Shaping a minibinder against a Streptomyces Dabb family protein

The surface covered by this binder is a proline-rich loop and the neighbouring helical patch on a Dabb family protein from Streptomyces. It offers proline rings, a tyrosine and aliphatic side chains, mixed with acidic groups and exposed backbone. The binder is a helical miniprotein of 78 residues.

Target sequence: MIQHIVLLKLRPPYSPDEPPLQELERDTNRLQDAIPAIKEMRFGRNVTQRADAHDYALVALFSDEDALASYLDHPAHREVSARWAAVSDRAVADLYEAQSPHEEE

Starting binder sequence: MSEEEQARIVAEARALRDFAKRRVPLSPHMQKLLDWADRALENGEEISAFMLAYFRSAIARRIKNNPEARAEFERLFG

This is the structural model for those sequences.
């Protein structure tokens, strides 16, 4: 399992409270309906007011590196990613997550 | 982006900024947008089509309760 983590920081003067950003947020959340490779996804606004906090976080789970690559190359992801790149700076981390076949929940 | 497309975007951004200074009530975010517009236009910074649409939308939202401003906005940018 691979956990894909993205942090997004909006560049000035963009605001999360303006409709164009709200539309981009909705389209980002809809990726899990469009892309079969996504096992789980959470996307949301930062809720704290810390000096170096980012504005959004995305956490998504993939079966393996091939599933992650399929997601990154998917047309729906490319479209959404290009829109985020136009308005924000991003940081990415990918983590191996242990499978727990003995803990079926 | 072509120089001609950038020139069209810059011309509209300038017109939007001048309109906003006359018609849009000041708020913290509108002040940030106007400060951005002044800096970008003075420094010749590239303005994306997305940023132009964002700026236009922010202005349009803030004049929705002013029929005269809405009419002028539609005539100039509609």
């Amino acid at each position: 399992m691979i956990q894909h983590i993205v942090l997004l920081k909006l560049r000035p003067p963009y605001s999360p409270d303006e409709p164009p950003l709200q539309e981009l947020e909705r389209d980002t959340n809809r990726l899990q309906d469009a892309i079969p490779a996504i096992k789980e996804m959470r996307f949301g606004r930062n809720v704290t007011q810390r000096a170096d906090a980012h504005d959004y976080a995305l956490v998504a789970l993939f079966s393996d590196e091939d599933a992650l690559a399929s997601y990154l190359d998917h047309p729906a992801h490319r479209e959404v990613s290009a829109r985020w790149a136009a308005v924000s700076d991003r940081a990415v981390a990918d983590l191996y997550e242990a499978q727990s076949p003995h803990e079926e929940e | 982006m072509s120089e001609e497309e950038q020139a069209r975007i810059v011309a509209e951004a300038r017109a939007l900024r001048d309109f906003a200074k006359r018609r849009v009530p000041l708020s913290p975010h509108m002040q940030k947008l106007l400060d951005w517009a002044d800096r970008a236009l003075e420094n010749g910074e590239e303005i994306s089509a997305f940023m132009l649409a964002y700026f236009r939308s922010a202005i349009a939202r803030r004049i929705k309760n002013n029929p005269e401003a809405r009419a002028e906005f539609e005539r100039l940018f509609g």

At the start, the binder's second helix lies along the loop, with H29 against target S15 and E18, and L33 and W36 against target P13. On its third helix, F50, M51 and Y54 gather around target Y14, while R61 and R62 form salt bridges with target E18.

Each step makes one or two substitutions in the running best, the most favorably predicted binder up to that point. All structures and binding changes here come from computation, and none has been observed in an experiment.

Step 1 tests A58E, which is predicted to come out far behind the running best. Binder A58, on the third helix, only grazes target E18, and with glutamate there the binder cannot be placed reliably. A longer, negative side chain probably crowds the site and repels E18. The starting design stays.

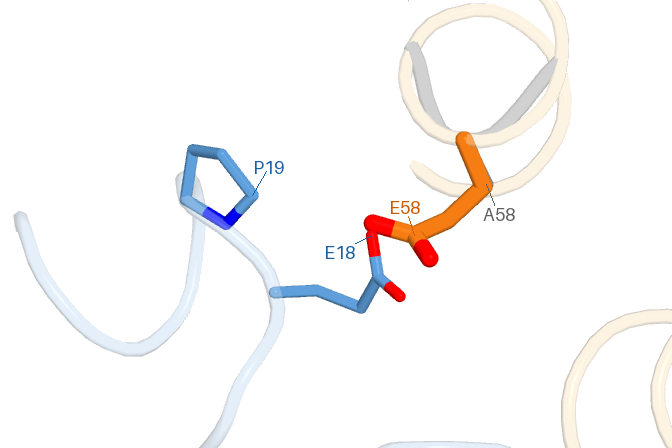
A58E near target E18 and P19, with the variant laid onto the earlier pose, the old side chain in gray, the new one in orange and target residues in blue. In every panel, a dashed line is a polar contact in that particular model; only those that persist from model to model count as bonds in the text.

F50E, in step 2, is worth a look because it greatly impairs predicted binding. The binder's phenylalanine rests against target Y14, P20 and V87, whereas the glutamate variant finds no dependable binding position. Burying a charge among these largely nonpolar groups would be costly, which may explain the loss. F50 is retained.

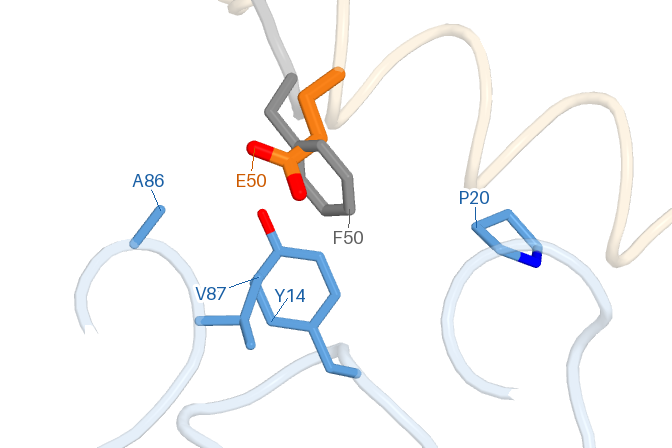
F50E with target Y14, P20, A86 and V87.

Step 3 brings R62G; relative to the running best, modelled binding deteriorates. Glycine gives up the salt bridge to target E18, and other contacts shift: binder H29 and K32 reach target P13, while binder W36 leaves it. The lost charge pairing is a plausible cause, although glycine may also loosen the third helix. The arginine stays.

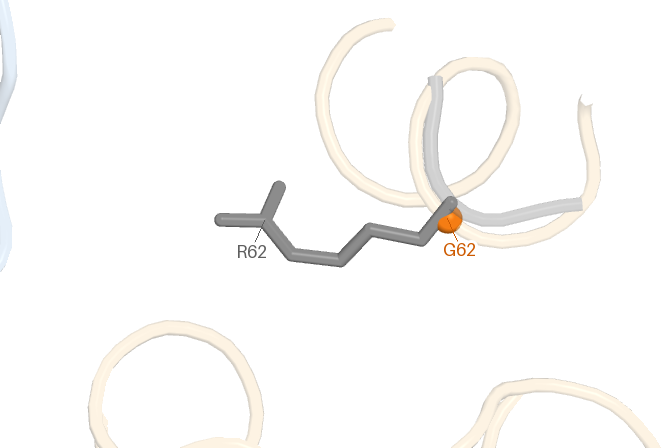
R62G, with the old binder laid onto the new pose and no target residue near enough to draw.

In step 4, the likely effect of L33I is that binding gets stronger. Both side chains touch target P13 from the second helix, but with isoleucine, binder K32 also meets P13 and binder S57 meets target P20. The two isomers differ in where they branch, so the change of shape may let the helices settle differently against the target. L33I joins the running best.

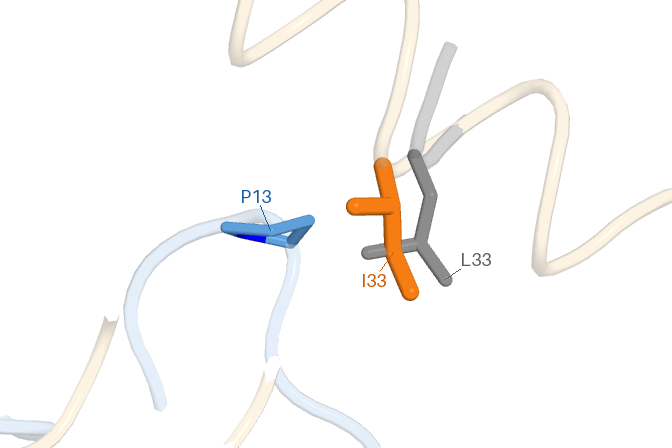
L33I beside target P13.

When K32Q and A53L are tested together in step 5, they are expected to come out ahead of the running best. Glutamine keeps the lysine's contact with target P13. On the third helix, leucine reaches target P20 from a position where alanine has no lasting contact. The added nonpolar contact is an appealing explanation, but neither substitution is tested alone, so the credit belongs to the pair. Both are carried forward.

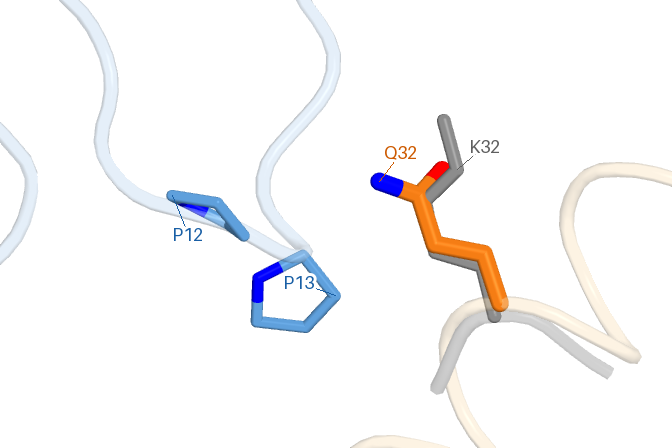
K32Q with target P12 and P13.

The pairing of S57D and R62M in step 6 merits attention because it sharply weakens computed binding. Aspartate still touches target P20, as serine does, but brings a negative charge close to target E18. Methionine meanwhile drops the salt bridge to E18 and finds no regular partner. Together they seem to exchange attraction for repulsion around the same glutamate, and neither is kept.

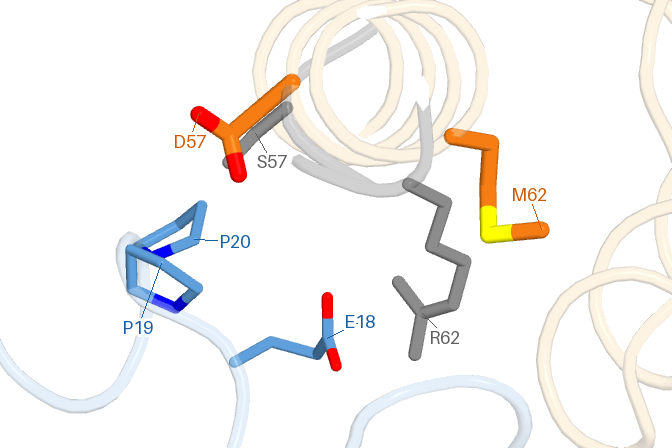
S57D and R62M with target E18, P19 and P20.

Step 7 introduces Q32R and R61K; predicted binding persists essentially unchanged. Binder position 32 remains against target P13. Lysine at 61 preserves the salt bridge to target E18 and trades a contact with target P19 for a hydrogen bond to the backbone of target D17. This looks like an even exchange, and the running best keeps Q32 and R61.

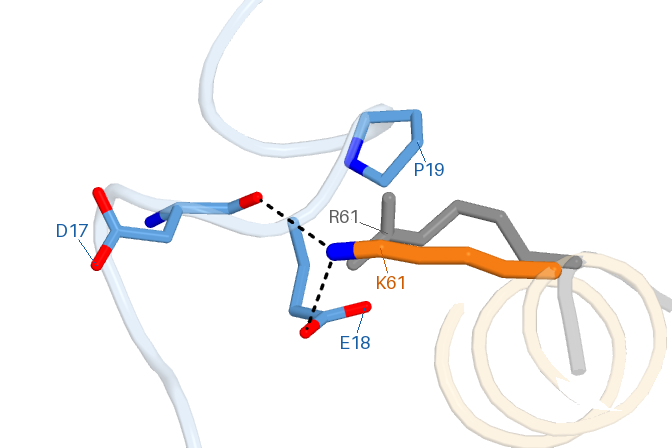
R61K with target D17, E18 and P19.

The expected effect of I33L with A58R, in step 8, is that binding gets much weaker. In the running best, I33 touches target P13 and A58 just brushes target E18, but the variant has no trustworthy placement. Arginine could in principle pair with E18, so its bulk may be the difficulty. However, I33L also undoes an earlier gain, and the two effects cannot be separated. Both are dropped.

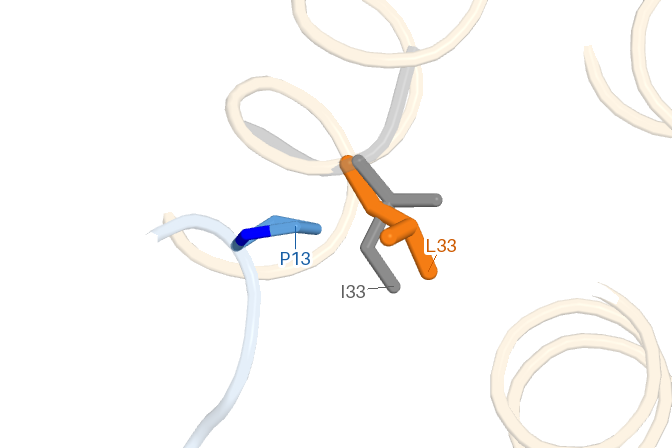
I33L beside target P13, with the variant laid onto the earlier pose.

Tested in step 9, W36H is predicted to fall behind the running best. Histidine keeps the contact with target P13 and adds a hydrogen bond to target Y14. Elsewhere, binder H29 loses target S15 and E18, and binder F50 shifts from target Y14 to R83. Tryptophan's broader ring may cover the proline in a way that a new hydrogen bond cannot replace. W36 stays.

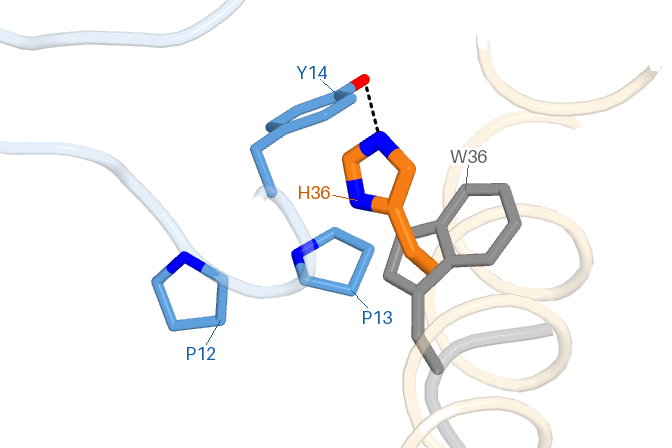
W36H with target P12, P13 and Y14.

Q32I with A58K, in step 10, is worth examining because it severely impairs modelled binding. The model no longer settles on a complex, so the fate of the old contacts, binder Q32 with target P13 and binder A58 marginally with target E18, cannot be read. Q32I may contribute, but long side chains of either charge at 58 have now accompanied large losses, which suggests a shortage of room. The pair is set aside.

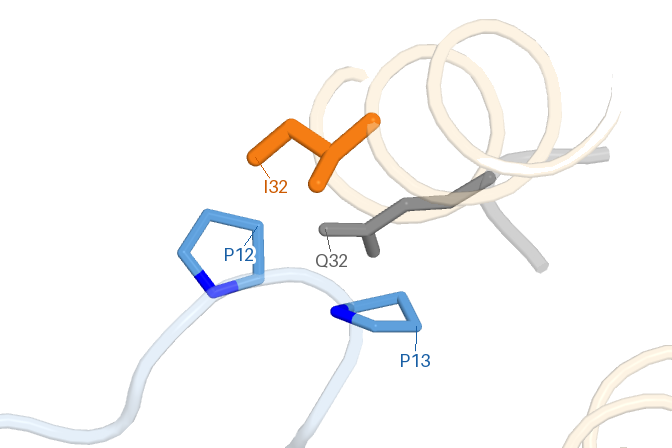
Q32I with target P12 and P13.

Step 11 combines F50M and S57L; relative to the running best, computed binding declines. Phenylalanine at this stage touches target Y14, P20, L21 and V87, while methionine reaches only Y14 and A86. Leucine at 57, though larger than serine, hardly meets target P20. Both new side chains are hydrophobic, so poorer shape matching at either site could be responsible. F50 and S57 remain.

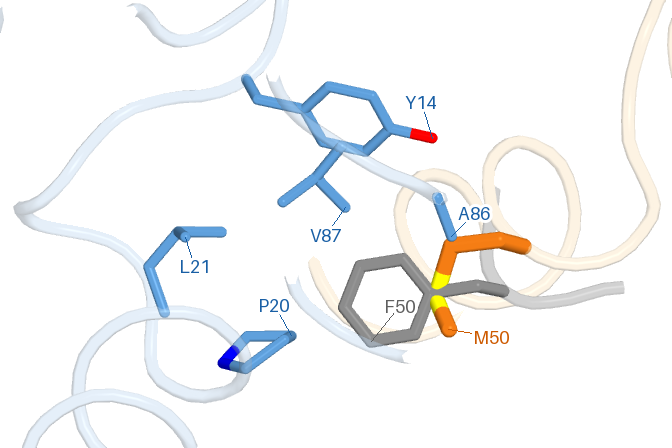
F50M with target Y14, P20, L21, A86 and V87.

In step 12, the predicted effect of M51E is stronger binding. Methionine lies against target P13 and Y14; glutamate lets go of P13 but stays against Y14 and forms a hydrogen bond with it. Binder F50 moves off Y14 and gains target L24 and R83, and binder Y54 adds a hydrogen bond to the backbone of P13. These gains appear to outweigh the contacts that binder H29 loses with target S15 and E18. M51E enters the running best.

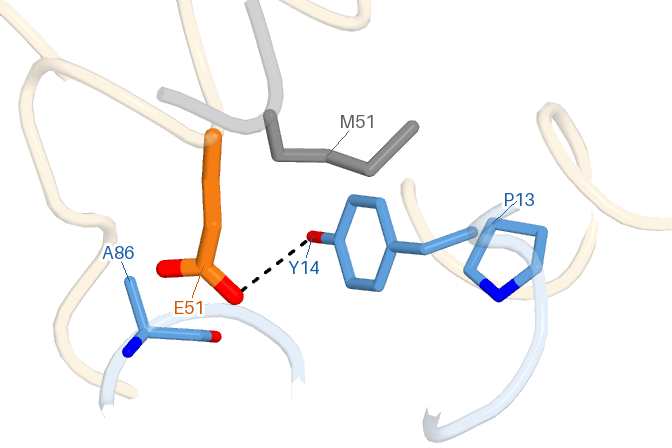
M51E with target P13, Y14 and A86.

Step 13 tests Y54M, which is expected to trail the running best. Methionine keeps the tyrosine's contacts with target Y14, E18, P20 and L21, but loses its hydrogen bonds to the backbone of target P13 and S15. Touching the same residues is apparently not enough without the hydroxyl or the rigid ring that positions it. Y54 is kept.

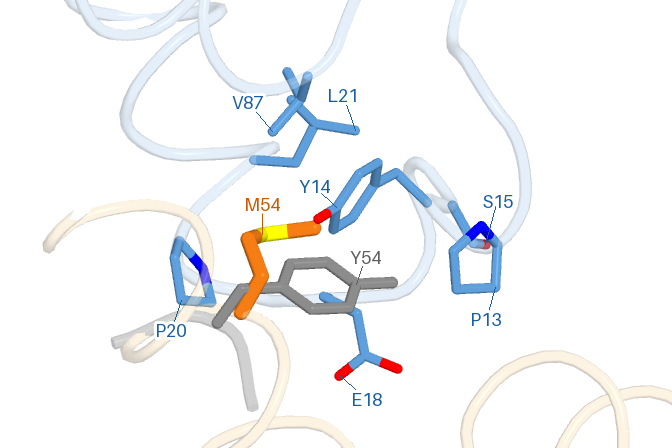
Y54M with target P13, Y14, S15, E18, P20, L21 and V87.

F50Q, in step 14, deserves a look because it greatly weakens predicted binding. The binder's ring now nestles among target P20, L21, L24, R83 and V87, and glutamine in its place leaves the complex poorly defined. Since glutamine is neutral, charge alone is unlikely to explain the earlier F50E result. Loss of a large nonpolar surface fits both, and F50 stays.

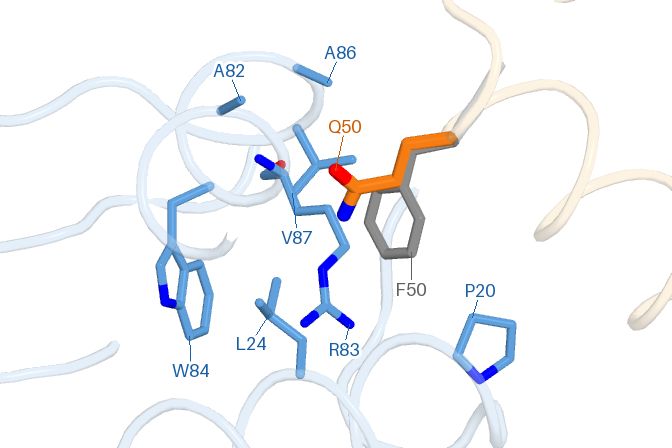
F50Q with target P20, L24, A82, R83, W84, A86 and V87, the variant laid onto the earlier pose.

Step 15 brings R61L; modelled binding holds about level with the running best. Leucine keeps the contact with target P19 but forfeits the salt bridge to target E18, which binder H29 now touches again. That bridge seems dispensable, perhaps because binder R62 still pairs with the same glutamate. With no clear gain, R61L is not adopted.

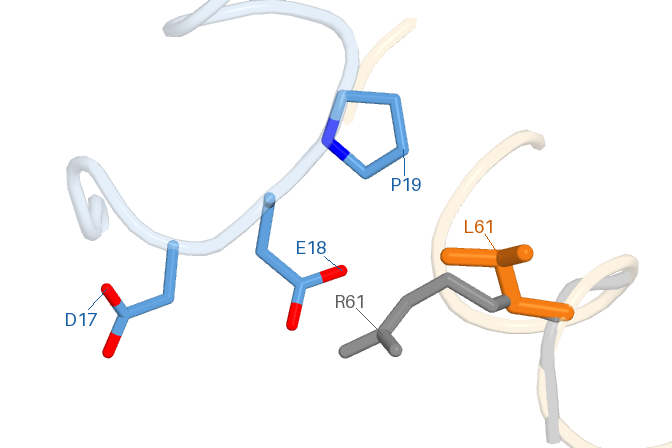
R61L with target D17, E18 and P19.

The expected effect of F50I with R61H, in step 16, is far weaker binding. No reliable arrangement replaces the one in which binder F50 fills the hydrophobic patch and binder R61 meets target E18 and P19. Because position 61 has tolerated other residues, suspicion falls on the shorter, branched isoleucine at 50, though this step does not isolate it. Neither substitution is kept.

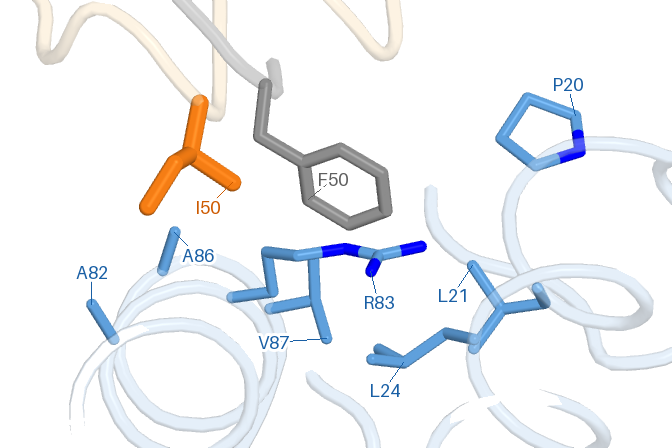
F50I with target P20, L21, L24, A82, R83, A86 and V87.

When Y54E is tested in step 17, it is predicted to land far behind the running best. Tyrosine spans the target's loop backbone and the start of the adjoining helix, whereas the glutamate variant cannot be positioned with any certainty. Removing the ring and putting a negative charge near target E18, P20 and L21 probably harms both packing and electrostatics. Y54 remains.

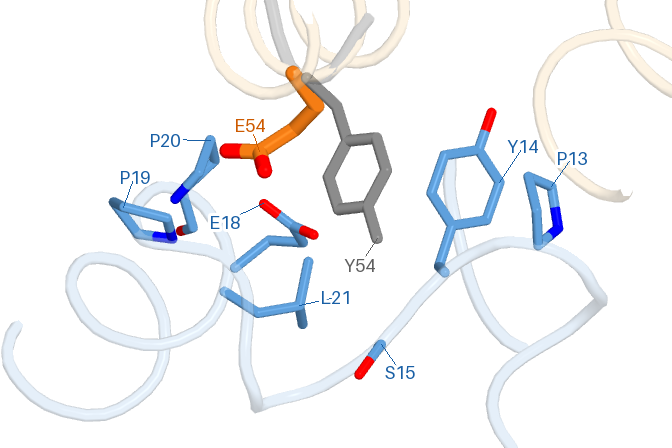
Y54E with target P13, Y14, S15, E18, P19, P20 and L21, the variant laid onto the earlier pose.

I33A, in step 18, is worth a look because it hardly moves predicted binding. Alanine still touches target P13, while binder Y54 gains a packing contact with P13 and binder H29 one with target E18. The earlier benefit of L33I may therefore owe more to removing leucine's shape than to anything unique about isoleucine. The running best keeps I33.

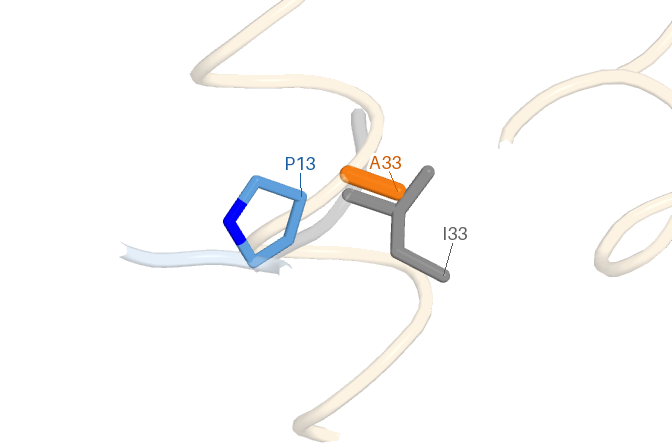
I33A beside target P13.

Step 19 introduces Y54F; relative to the running best, computed binding deteriorates. Phenylalanine lies against target P13, Y14, E18 and L21, but the contact with target P20 and the hydrogen bonds to the backbone of P13 and S15 are gone. Since only the hydroxyl is removed, this supports the idea that it helps anchor the ring to the loop. The tyrosine stays.

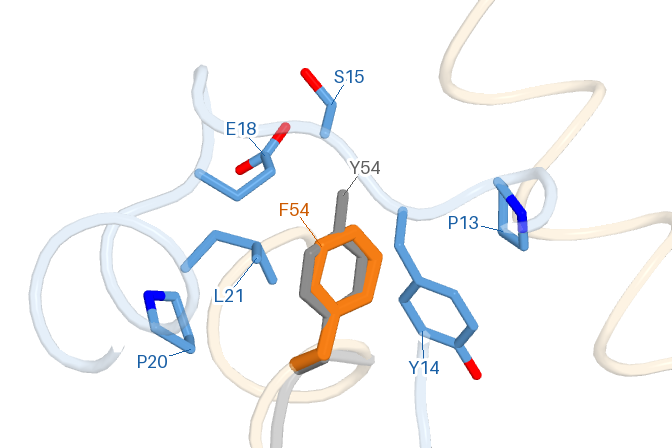
Y54F with target P13, Y14, S15, E18, P20 and L21.

The best design overall is the one reached in step 12, carrying K32Q, L33I, M51E and A53L. It is predicted to bind far better than the starting design, and its interface is modelled with confidence.

Final binder sequence: MSEEEQARIVAEARALRDFAKRRVPLSPHMQQILDWADRALENGEEISAFELLYFRSAIARRIKNNPEARAEFERLFG

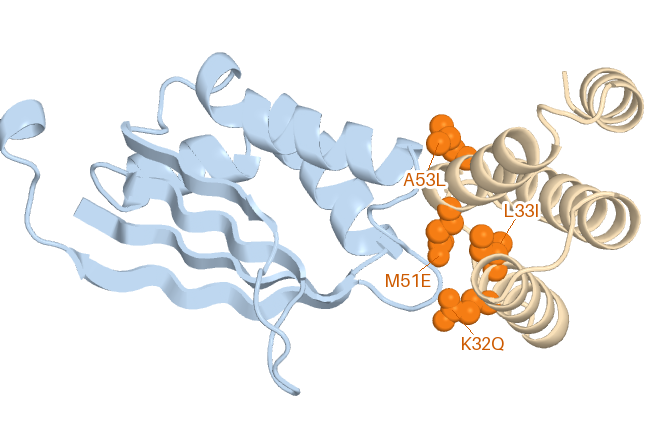
The whole final complex, with the target in pale blue, the binder in pale orange and the side chains that differ from the start as orange spheres.

Against this target, the predictions favor an interface built around aromatic residues on the binder's third helix. Position 50 does best as phenylalanine, seated among target P20, L21, L24, R83 and V87. Position 54 does best as tyrosine, combining a ring for packing with a hydroxyl for the backbone of target P13 and S15. Around them, the models favor glutamate at 51 to hydrogen bond with target Y14, and arginine at 62 to pair with target E18. Leucine at 53, against target P20, is favored in combination with glutamine at 32.

On the binder's second helix, which covers target P13, the predictions prefer tryptophan to histidine at 36 and isoleucine to leucine at 33, where alanine does about as well as isoleucine. Back on the third helix, position 61 is also permissive, accepting leucine in place of a charged residue.

The predictions argue against polar replacements at binder position 50, loss of the hydroxyl or ring at 54, and removal of the arginine at 62. They also favor keeping alanine at 58 over long charged side chains, though only glutamate is tested there alone. More tentatively, they discourage an acidic residue at 57, where it would face the negative charge of target E18.